Biochemist: How does a small helical binder grip a surface where aromatic rings lie among lysines, arginine and aspartate? That is the problem at this site on ATP phosphoribosyltransferase from Hydrogenobaculum sp.

The target: MLKIAIPKGRLLEEVSELFLSKSLIPSKIEESRKLIVDIDYFRFLIVKPSDVATYVEQGAADIGVVGLDVLKEEPKEIYEILDLKNIGKCSMVVAGKPEKLGDYKILHFTKVATKYVNIARSFFEGKDVSINIIKLNGSVEIAPIIGLSDYIVDITQTGKTLKENGLIVMEKIFDSHAKIICNKVAFRIKKYDIFKILDKLSDI

The starting minibinder: MSMEEFSRIVDGMNESEVERALEELRAEMDRLVDEFEGSGDKKATLKELYRTVRRMRRLEKRLRELRKQ

A model of the two together, with the target as the first chain:
């Protein structure tokens, strides 16, 4: 039995389609009230995106699917063993109202609303700019609209939501996609079973 | 050696030869895990792990075929 942590939401659908397309599962994994779904030799743990790496680090899951954004925000003691380059694609960006363009590079103590506190802190520290972070758990696009913050740091796929709310992308911090991560003990103990599955997913 | 070349070699193997080759590749997996956890090139080591597993799967397929005869 291989235990796999998969995040709720859109990434669950993308991963399910991938596994189905590679004949790893006979039918799609559908989001339901059940948080544990057994299919063939798999036990899927359907959890919040921010918790996937914790389940893997603690050994509750052998492997997990998680975005690079999550891993960069809170590094865990795990192995990154496969890039799923076409899954969960997005960009981490600094965004805000057009009249604030350029100011983020030189003005100190501006307010930055974000779910990604560590990424935001590291980015602005790299520019030698001090900021005041306002941590939000979602819908951060609202903050600059209502004057709660000057900027946001958040992921975006196409930029359409930002544009529809009068915001522009000011700088791309990095591109993100999904990765498969592995528990360090399971990597040694279950290596054949894990890599047998990943070989079907690999481009090499 | 390509997987195509490997597969042709495997087609000529008997059950004992397949079992011996699998044992050798299991040992190779152990060595590669040690290398990955050490100071080796992690990306290159992952590629070797994938290649080794692919060869083991081909050997397992042959073993199943031989055991049906």
């Amino acid at each position: 039995m291989l235990k796999i942590a998969i995040p709720k939401g859109r990434l669950l659908e993308e991963v399910s389609e991938l596994f189905l397309s590679k004949s790893l599962i006979p039918s799609k994994i559908e989001e339901s009230r059940k948080l544990i779904v057994d299919i063939d030799y798999f036990r899927f743990l359907i959890v919040k995106p921010s918790d996937v790496a914790t389940y893997v680090e603690q050994g509750a899951a052998d492997i997990g699917v998680v975005g690079l954004d999550v891993l960069k925000e809170e590094p865990k003691e795990i192995y990154e063993i496969l890039d799923l380059k076409n899954i969960g694609k997005c960009s981490m960006v600094v965004a805000g109202k057009p009249e604030k363009l350029g100011d983020y590079k030189i003005l100190h103590f501006t307010k930055v609303a974000t779910k990604y506190v560590n990424i935001a802190r590291s980015f602005f520290e790299g520019k030698d700019v001090s900021i005041n972070i306002i941590k939000l758990n979602g819908s951060v696009e609202i903050a600059p609209i209502i004057g709660l913050s000057d900027y946001i740091v958040d992921i975006t796929q196409t930029g359409k939501t930002l544009k529809e709310n009068g915001l522009i992308v000011m700088e791309k911090i990095f591109d993100s996609h999904a990765k498969i991560i592995c528990n360090k003990v399971a990597f040694r103990i279950k290596k054949y079973d894990i890599f047998k599955i990943l070989d079907k997913l690999s481009d090499i | 050696m390509s997987m195509e070349e490997f597969s042709r070699i495997v087609d000529g193997m008997n059950e004992s030869e397949v079992e011996r080759a699998l044992e050798e590749l299991r040992a190779e997996m152990d060595r590669l895990v040690d290398e990955f956890e050490g100071s080796g090139d992690k990306k290159a080591t992952l590629k070797e792990l994938y290649r080794t597993v692919r060869r083991m799967r081909r050997l397992e397929k042959r073993l199943r075929e031989l055991r049906k005869q």

Structural biologist: It must cover nonpolar surface while accommodating the charges. All structures and binding changes here come from computation, not measurement. Residues numbered up to 69 are the binder's; higher numbers are the target's.

Biochemist: The first step takes Asp30 to Asn and Leu49 to Met. Asp30 forms a salt bridge with target Lys191, and Leu49 touches Phe195.

Structural biologist: The modelled interaction is essentially unchanged, so the starting design remains the incumbent, the best so far and the base for the next step. Asn30 hydrogen-bonds to Lys191 and Met49 adds Phe187, perhaps offsetting the lost charge pair.

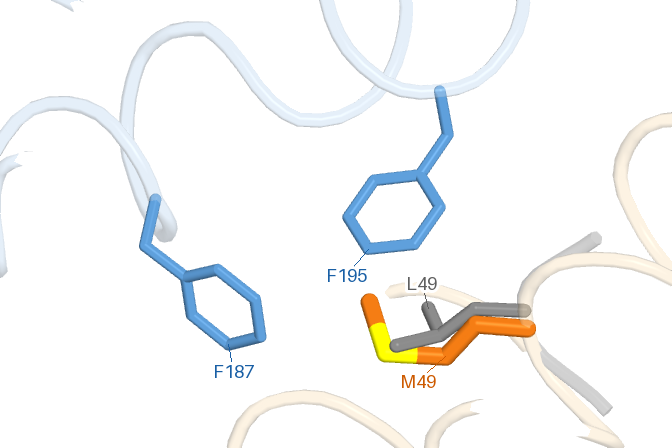
Leu49 to Met, with the old side chain gray, the new one orange, and target Phe187 and Phe195 blue. Here and below, any dashes link polar atoms that lie close in one sampled model; the text follows the consensus of the predictions, so the two can differ.

Biochemist: What about Leu49 to Met, Tyr50 to Phe, Val53 to Ala and Glu60 to His? The first three touch Phe195; Tyr50 also hydrogen-bonds to Ile81's backbone, and Glu60 to Tyr192.

Structural biologist: That underperforms in silico. Phe50 loses the backbone bond, Ala53 keeps only Phe195, and His60 has no lasting partner. Losing the hydrogen bond from position 60 may matter, but no mutation is isolated.

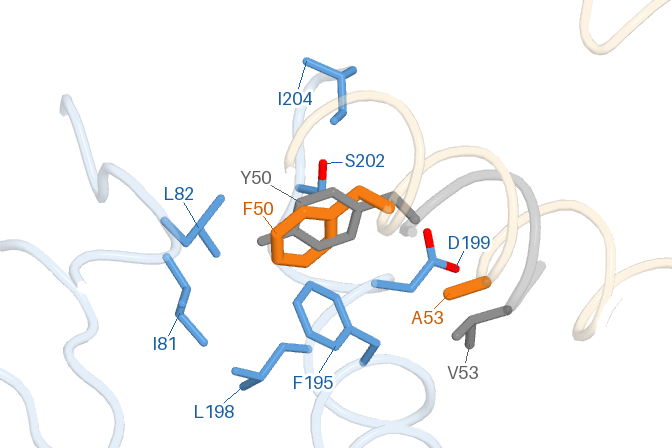
Tyr50 to Phe and Val53 to Ala, near target Ile81 and Phe195.

Biochemist: And Tyr50 to Phe with Glu60 to Asp, altering those same partners of Ile81 and Tyr192?

Structural biologist: The modelled interaction gets slightly stronger, and both are kept. Asp60 still bonds to Tyr192, while Phe50 lies against Phe195, Leu198, Asp199 and Ser202. This largely nonpolar pocket apparently needs no hydroxyl.

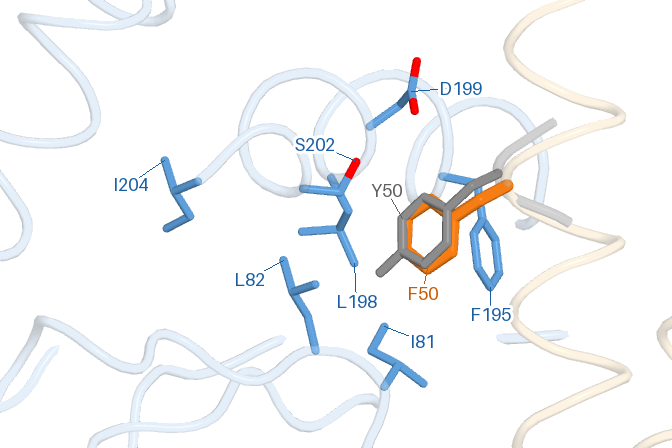
Tyr50 to Phe, among target Ile81, Phe195 and Leu198.

Biochemist: Next come Asp30 to Ser, Val53 to Ala, Lys61 to Glu and Arg64 to Glu. Asp30 pairs with Lys191, Val53 touches Tyr192, Phe195 and Lys196, and the others lack stable contacts.

Structural biologist: This outperforms the incumbent in silico, and all four carry forward. Ser30 only grazes the target and Ala53 leaves Tyr192, but Arg26 and Met29 now reach that ring. Smaller side chains may let the helices settle, and the glutamates may suit a lysine-rich surface.

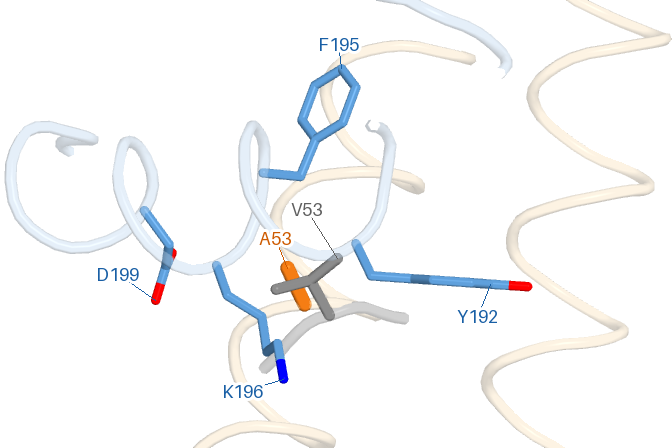
Val53 to Ala, facing target Tyr192, Phe195 and Lys196.

Biochemist: How about Ile9 to Met, Arg26 to Gly and Lys47 to Arg? Ile9 is outside the interface, Arg26 rests on Tyr192, and Lys47 on Ile204.

Structural biologist: The modelled interaction weakens. Arg47 keeps Ile204, but Gly26 offers Tyr192 only a backbone hydrogen bond, and Asp34 and Glu37 lose their salt bridges to Arg188. Either change could contribute.

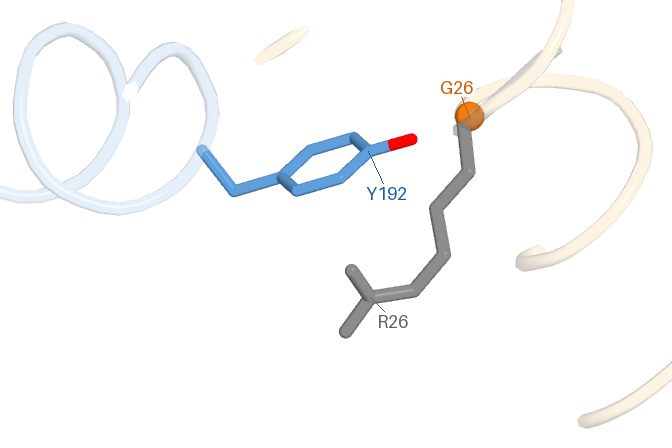
Arg26 to Gly, beside target Tyr192.

Biochemist: Take Val33 to Gln and Arg54 to Met. Val33 sits against Phe187, Arg188 and Lys191; Arg54 pairs with Asp199 and bonds to Ile204's backbone.

Structural biologist: In silico, it underperforms badly. Gln33 adds hydrogen bonds, but Met54 gives up the salt bridge and the Ile204 bond. Removing that charge and burying a polar amide are both plausible costs.

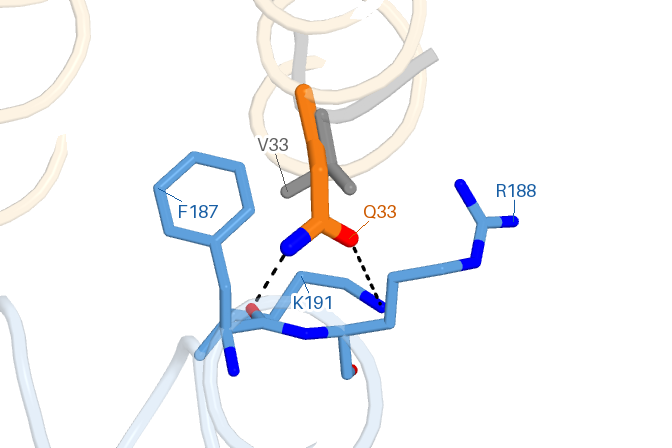
Val33 to Gln, against target Phe187, Arg188 and Lys191.

Biochemist: What of Arg26 to Leu and Arg54 to His, at the contacts with Tyr192 and Asp199?

Structural biologist: The pair weakens the modelled interaction. Leu26 hardly reaches the target, and His54 hydrogen-bonds to Asp199 without a salt bridge. Mostly neutral histidine probably substitutes poorly for arginine.

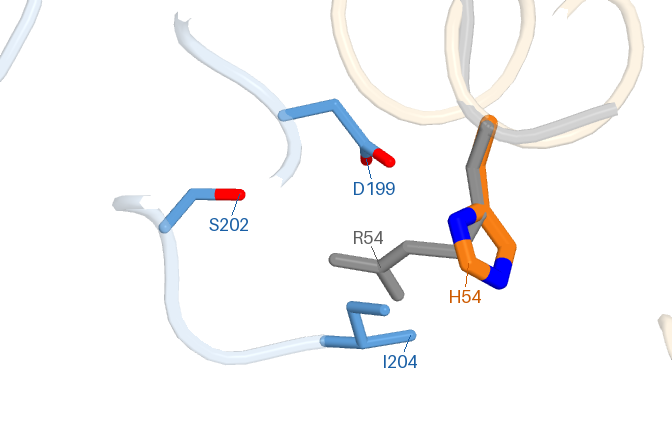
Arg54 to His, near target Asp199 and Ile204.

Biochemist: Then Met29 to Gln, Glu37 to Pro and Phe50 to Tyr? Met29 spans Lys191, Tyr192 and Phe195, Glu37 engages Tyr79 and Arg188, and Phe50 occupies the Leu198 pocket.

Structural biologist: They underperform in silico. Tyr50 regains the Ile81 bond, but Gln29 keeps only Lys191, and Pro37 merely touches Tyr79. Lost nonpolar coverage and the missing carboxylate are likely costs.

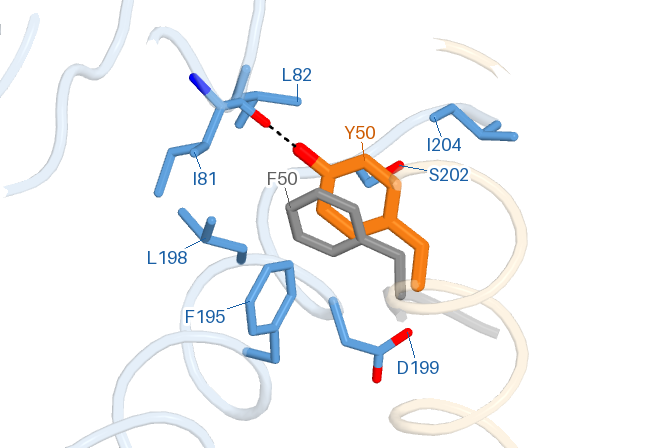
Phe50 to Tyr, among target Ile81, Leu82 and Leu198.

Biochemist: Consider Leu46 to Tyr and Arg57 to Asn. Leu46 contacts Ile81 and Phe195; Arg57 pairs with Asp199 beside Lys196 and Lys200.

Structural biologist: The modelled interaction gets weaker, although both newcomers make hydrogen bonds. Glu37 loses Tyr79 and Asp34 loses Arg188, so the bulkier Tyr46 may shift the neighboring helix.

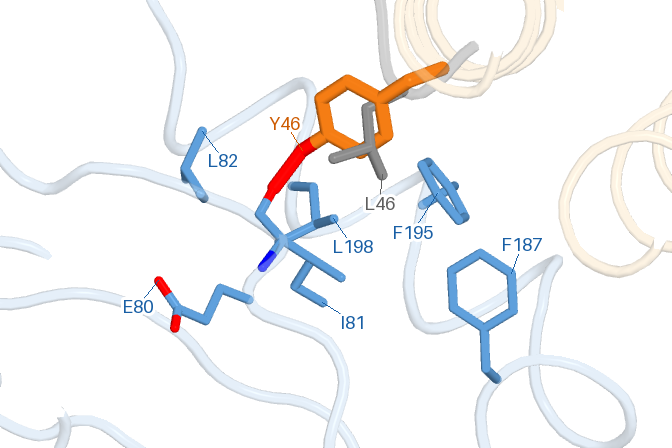
Leu46 to Tyr, near target Ile81, Phe187 and Phe195.

Biochemist: And Arg26 to Ser with Val33 to Ala? Arg26 touches Tyr192; Val33 meets Phe187, Arg188 and Lys191.

Structural biologist: This step underperforms in silico. Ser26 has no regular contact and Ala33 retains only Phe187, suggesting too little side chain to cover the surface.

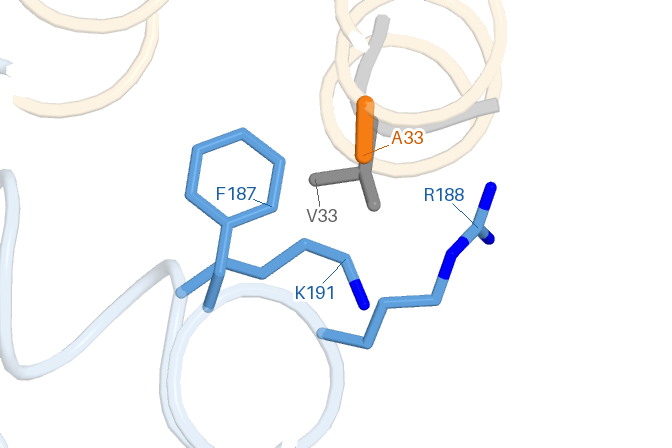
Val33 to Ala, facing target Phe187, Arg188 and Lys191.

Biochemist: What about Met29 to Leu, Lys47 to Arg, Leu49 to Met and Arg57 to Ala? Met29 and Leu49 share Phe195, Lys47 touches Ile204, and Arg57 pairs with Asp199.

Structural biologist: Together they make the modelled interaction weaker. Met49 adds Phe187, but Leu29 misses Phe195, Ala57 leaves Asp199, and both Arg188 bridges disappear. Leucine's shorter reach may be part of the cause.

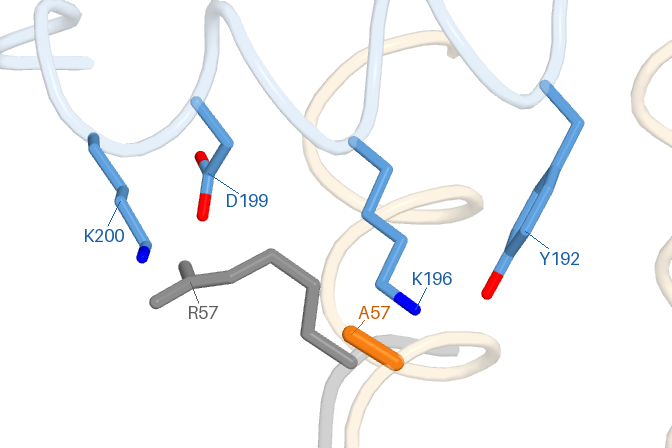
Arg57 to Ala, near target Lys196, Asp199 and Lys200.

Biochemist: Now Met29 to Ile, Phe36 to Tyr and Asp60 to Glu. Met29 reaches Phe195, Phe36 touches Tyr79 and Phe187, and Asp60 here pairs with Lys196.

Structural biologist: The trio underperforms in silico. Tyr36 and Glu60 keep those partners, but Ile29 loses Phe195 and the Arg188 bridges go again, which may explain it.

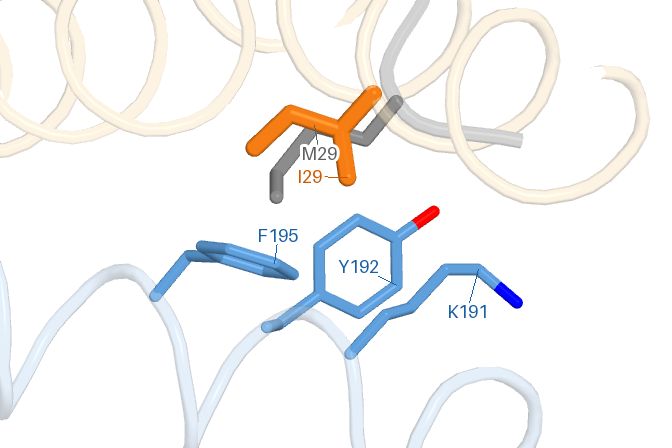
Met29 to Ile, beside target Lys191, Tyr192 and Phe195.

Biochemist: How do Arg26 to Gly, Met29 to Leu, Val33 to Ala and Ser39 to Gly fare? The first three line the target helix from Phe187 to Phe195; Ser39, in a loop, has no partner.

Structural biologist: The modelled interaction comes out weaker. Gly26 loses Tyr192, Leu29 loses Phe195 and Ala33 loses Lys191, so thinner packing is the likely reason.

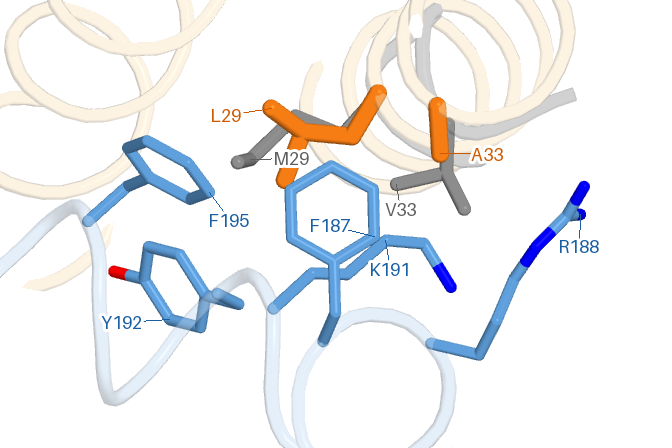
Val33 to Ala and Met29 to Leu, along target Phe187, Lys191 and Phe195.

Biochemist: And Leu49 to Met, Arg51 to Ile and Arg57 to Ala? Leu49 touches Phe195, Arg51 has no stable contact, and Arg57 pairs with Asp199 close to positive Lys200.

Structural biologist: That slightly outperforms the incumbent in silico and replaces it. Met49 spans Phe187 and Phe195, Ile51 reaches Ile204, and Ala57 touches Lys196 while its backbone bonds to Tyr192. Extra nonpolar contact and less repulsion may help, though Met49 and Ala57 also appear in an earlier losing combination.

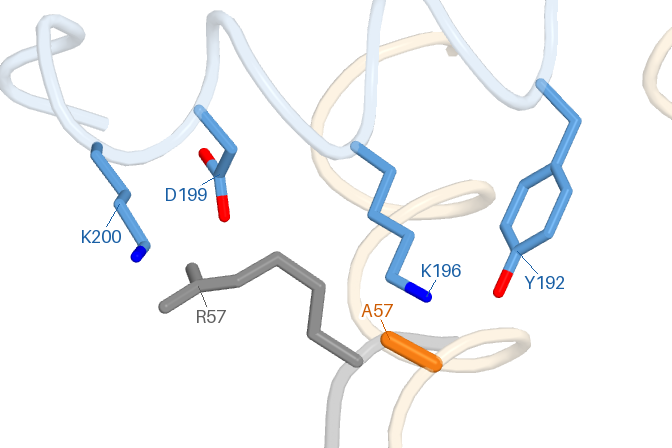
Arg57 to Ala, with target Tyr192, Lys196 and Lys200.

Biochemist: What follows from Asp34 to Glu, Met49 to Val and Ile51 to Val? They contact Arg188, those two phenylalanines and Ile204, respectively.

Structural biologist: A much weaker modelled interaction. Glu34 and Val51 lose their partners, and Val49 keeps only Phe195. Each keeps its chemical class, so side-chain length and shape probably matter.

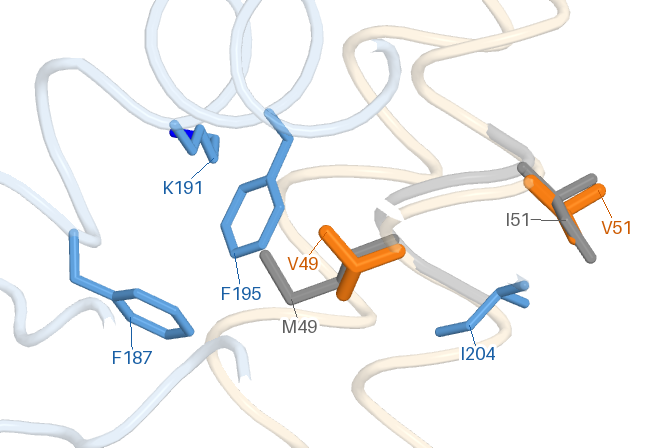
Met49 to Val and Ile51 to Val, near target Phe187, Phe195 and Ile204.

Biochemist: What about Phe50 to Tyr and Arg54 to Phe? Phe50 fills the Leu198 pocket, and Arg54 holds Asp199 and Ile204's backbone.

Structural biologist: It underperforms by a wide margin in silico. Tyr50 bonds to the backbone of Ile81 and Leu82 but leaves Asp199, Ser202 and Ile204, while Phe54 only rests against Asp199. Every Arg54 replacement loses the salt bridge and fares worse, which implicates that charge, though none is tested alone.

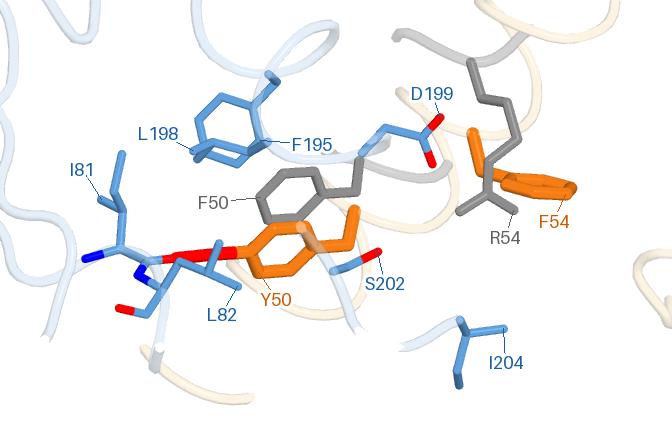
Phe50 to Tyr and Arg54 to Phe, near target Leu82, Asp199 and Ile204.

Biochemist: Which design is best overall?

Structural biologist: The one from step fourteen, which far outperforms the start in silico, with a confidently predicted interface. It carries Ser30, Met49, Phe50, Ile51, Ala53, Ala57, Asp60, Glu61 and Glu64.

Its sequence: MSMEEFSRIVDGMNESEVERALEELRAEMSRLVDEFEGSGDKKATLKEMFITARRMARLDERLEELRKQ

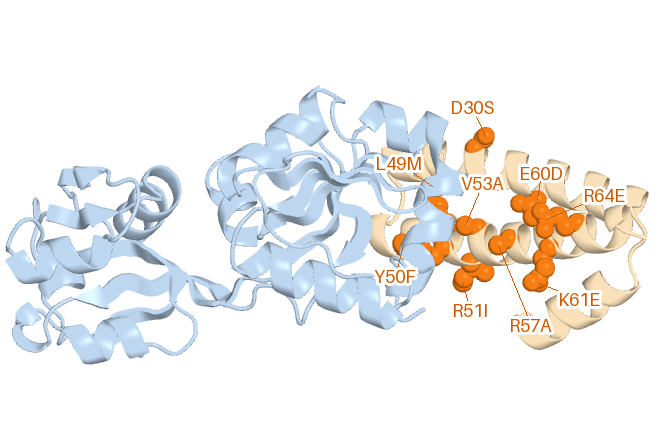
The final complex, with the target pale blue, the binder pale orange, and side chains that differ from the start as orange spheres.

Biochemist: So what does this target want from a binder?

Structural biologist: The predictions favor a nonpolar center: Met29, Leu46, Met49 and Phe50 around target Phe195, Val33 and Phe36 against Phe187, and Ile51 on Ile204, with small alanines at 53 and 57. Around it they favor matched charges, with Asp34 and Glu37 facing Arg188 and Arg54 facing Asp199. Since the mutations come in groups, individual roles remain inferences. Still, the predictions argue against shortening positions 26, 29 and 49, making 33 smaller or polar, enlarging 46, or giving up those salt bridges for extra hydrogen bonds.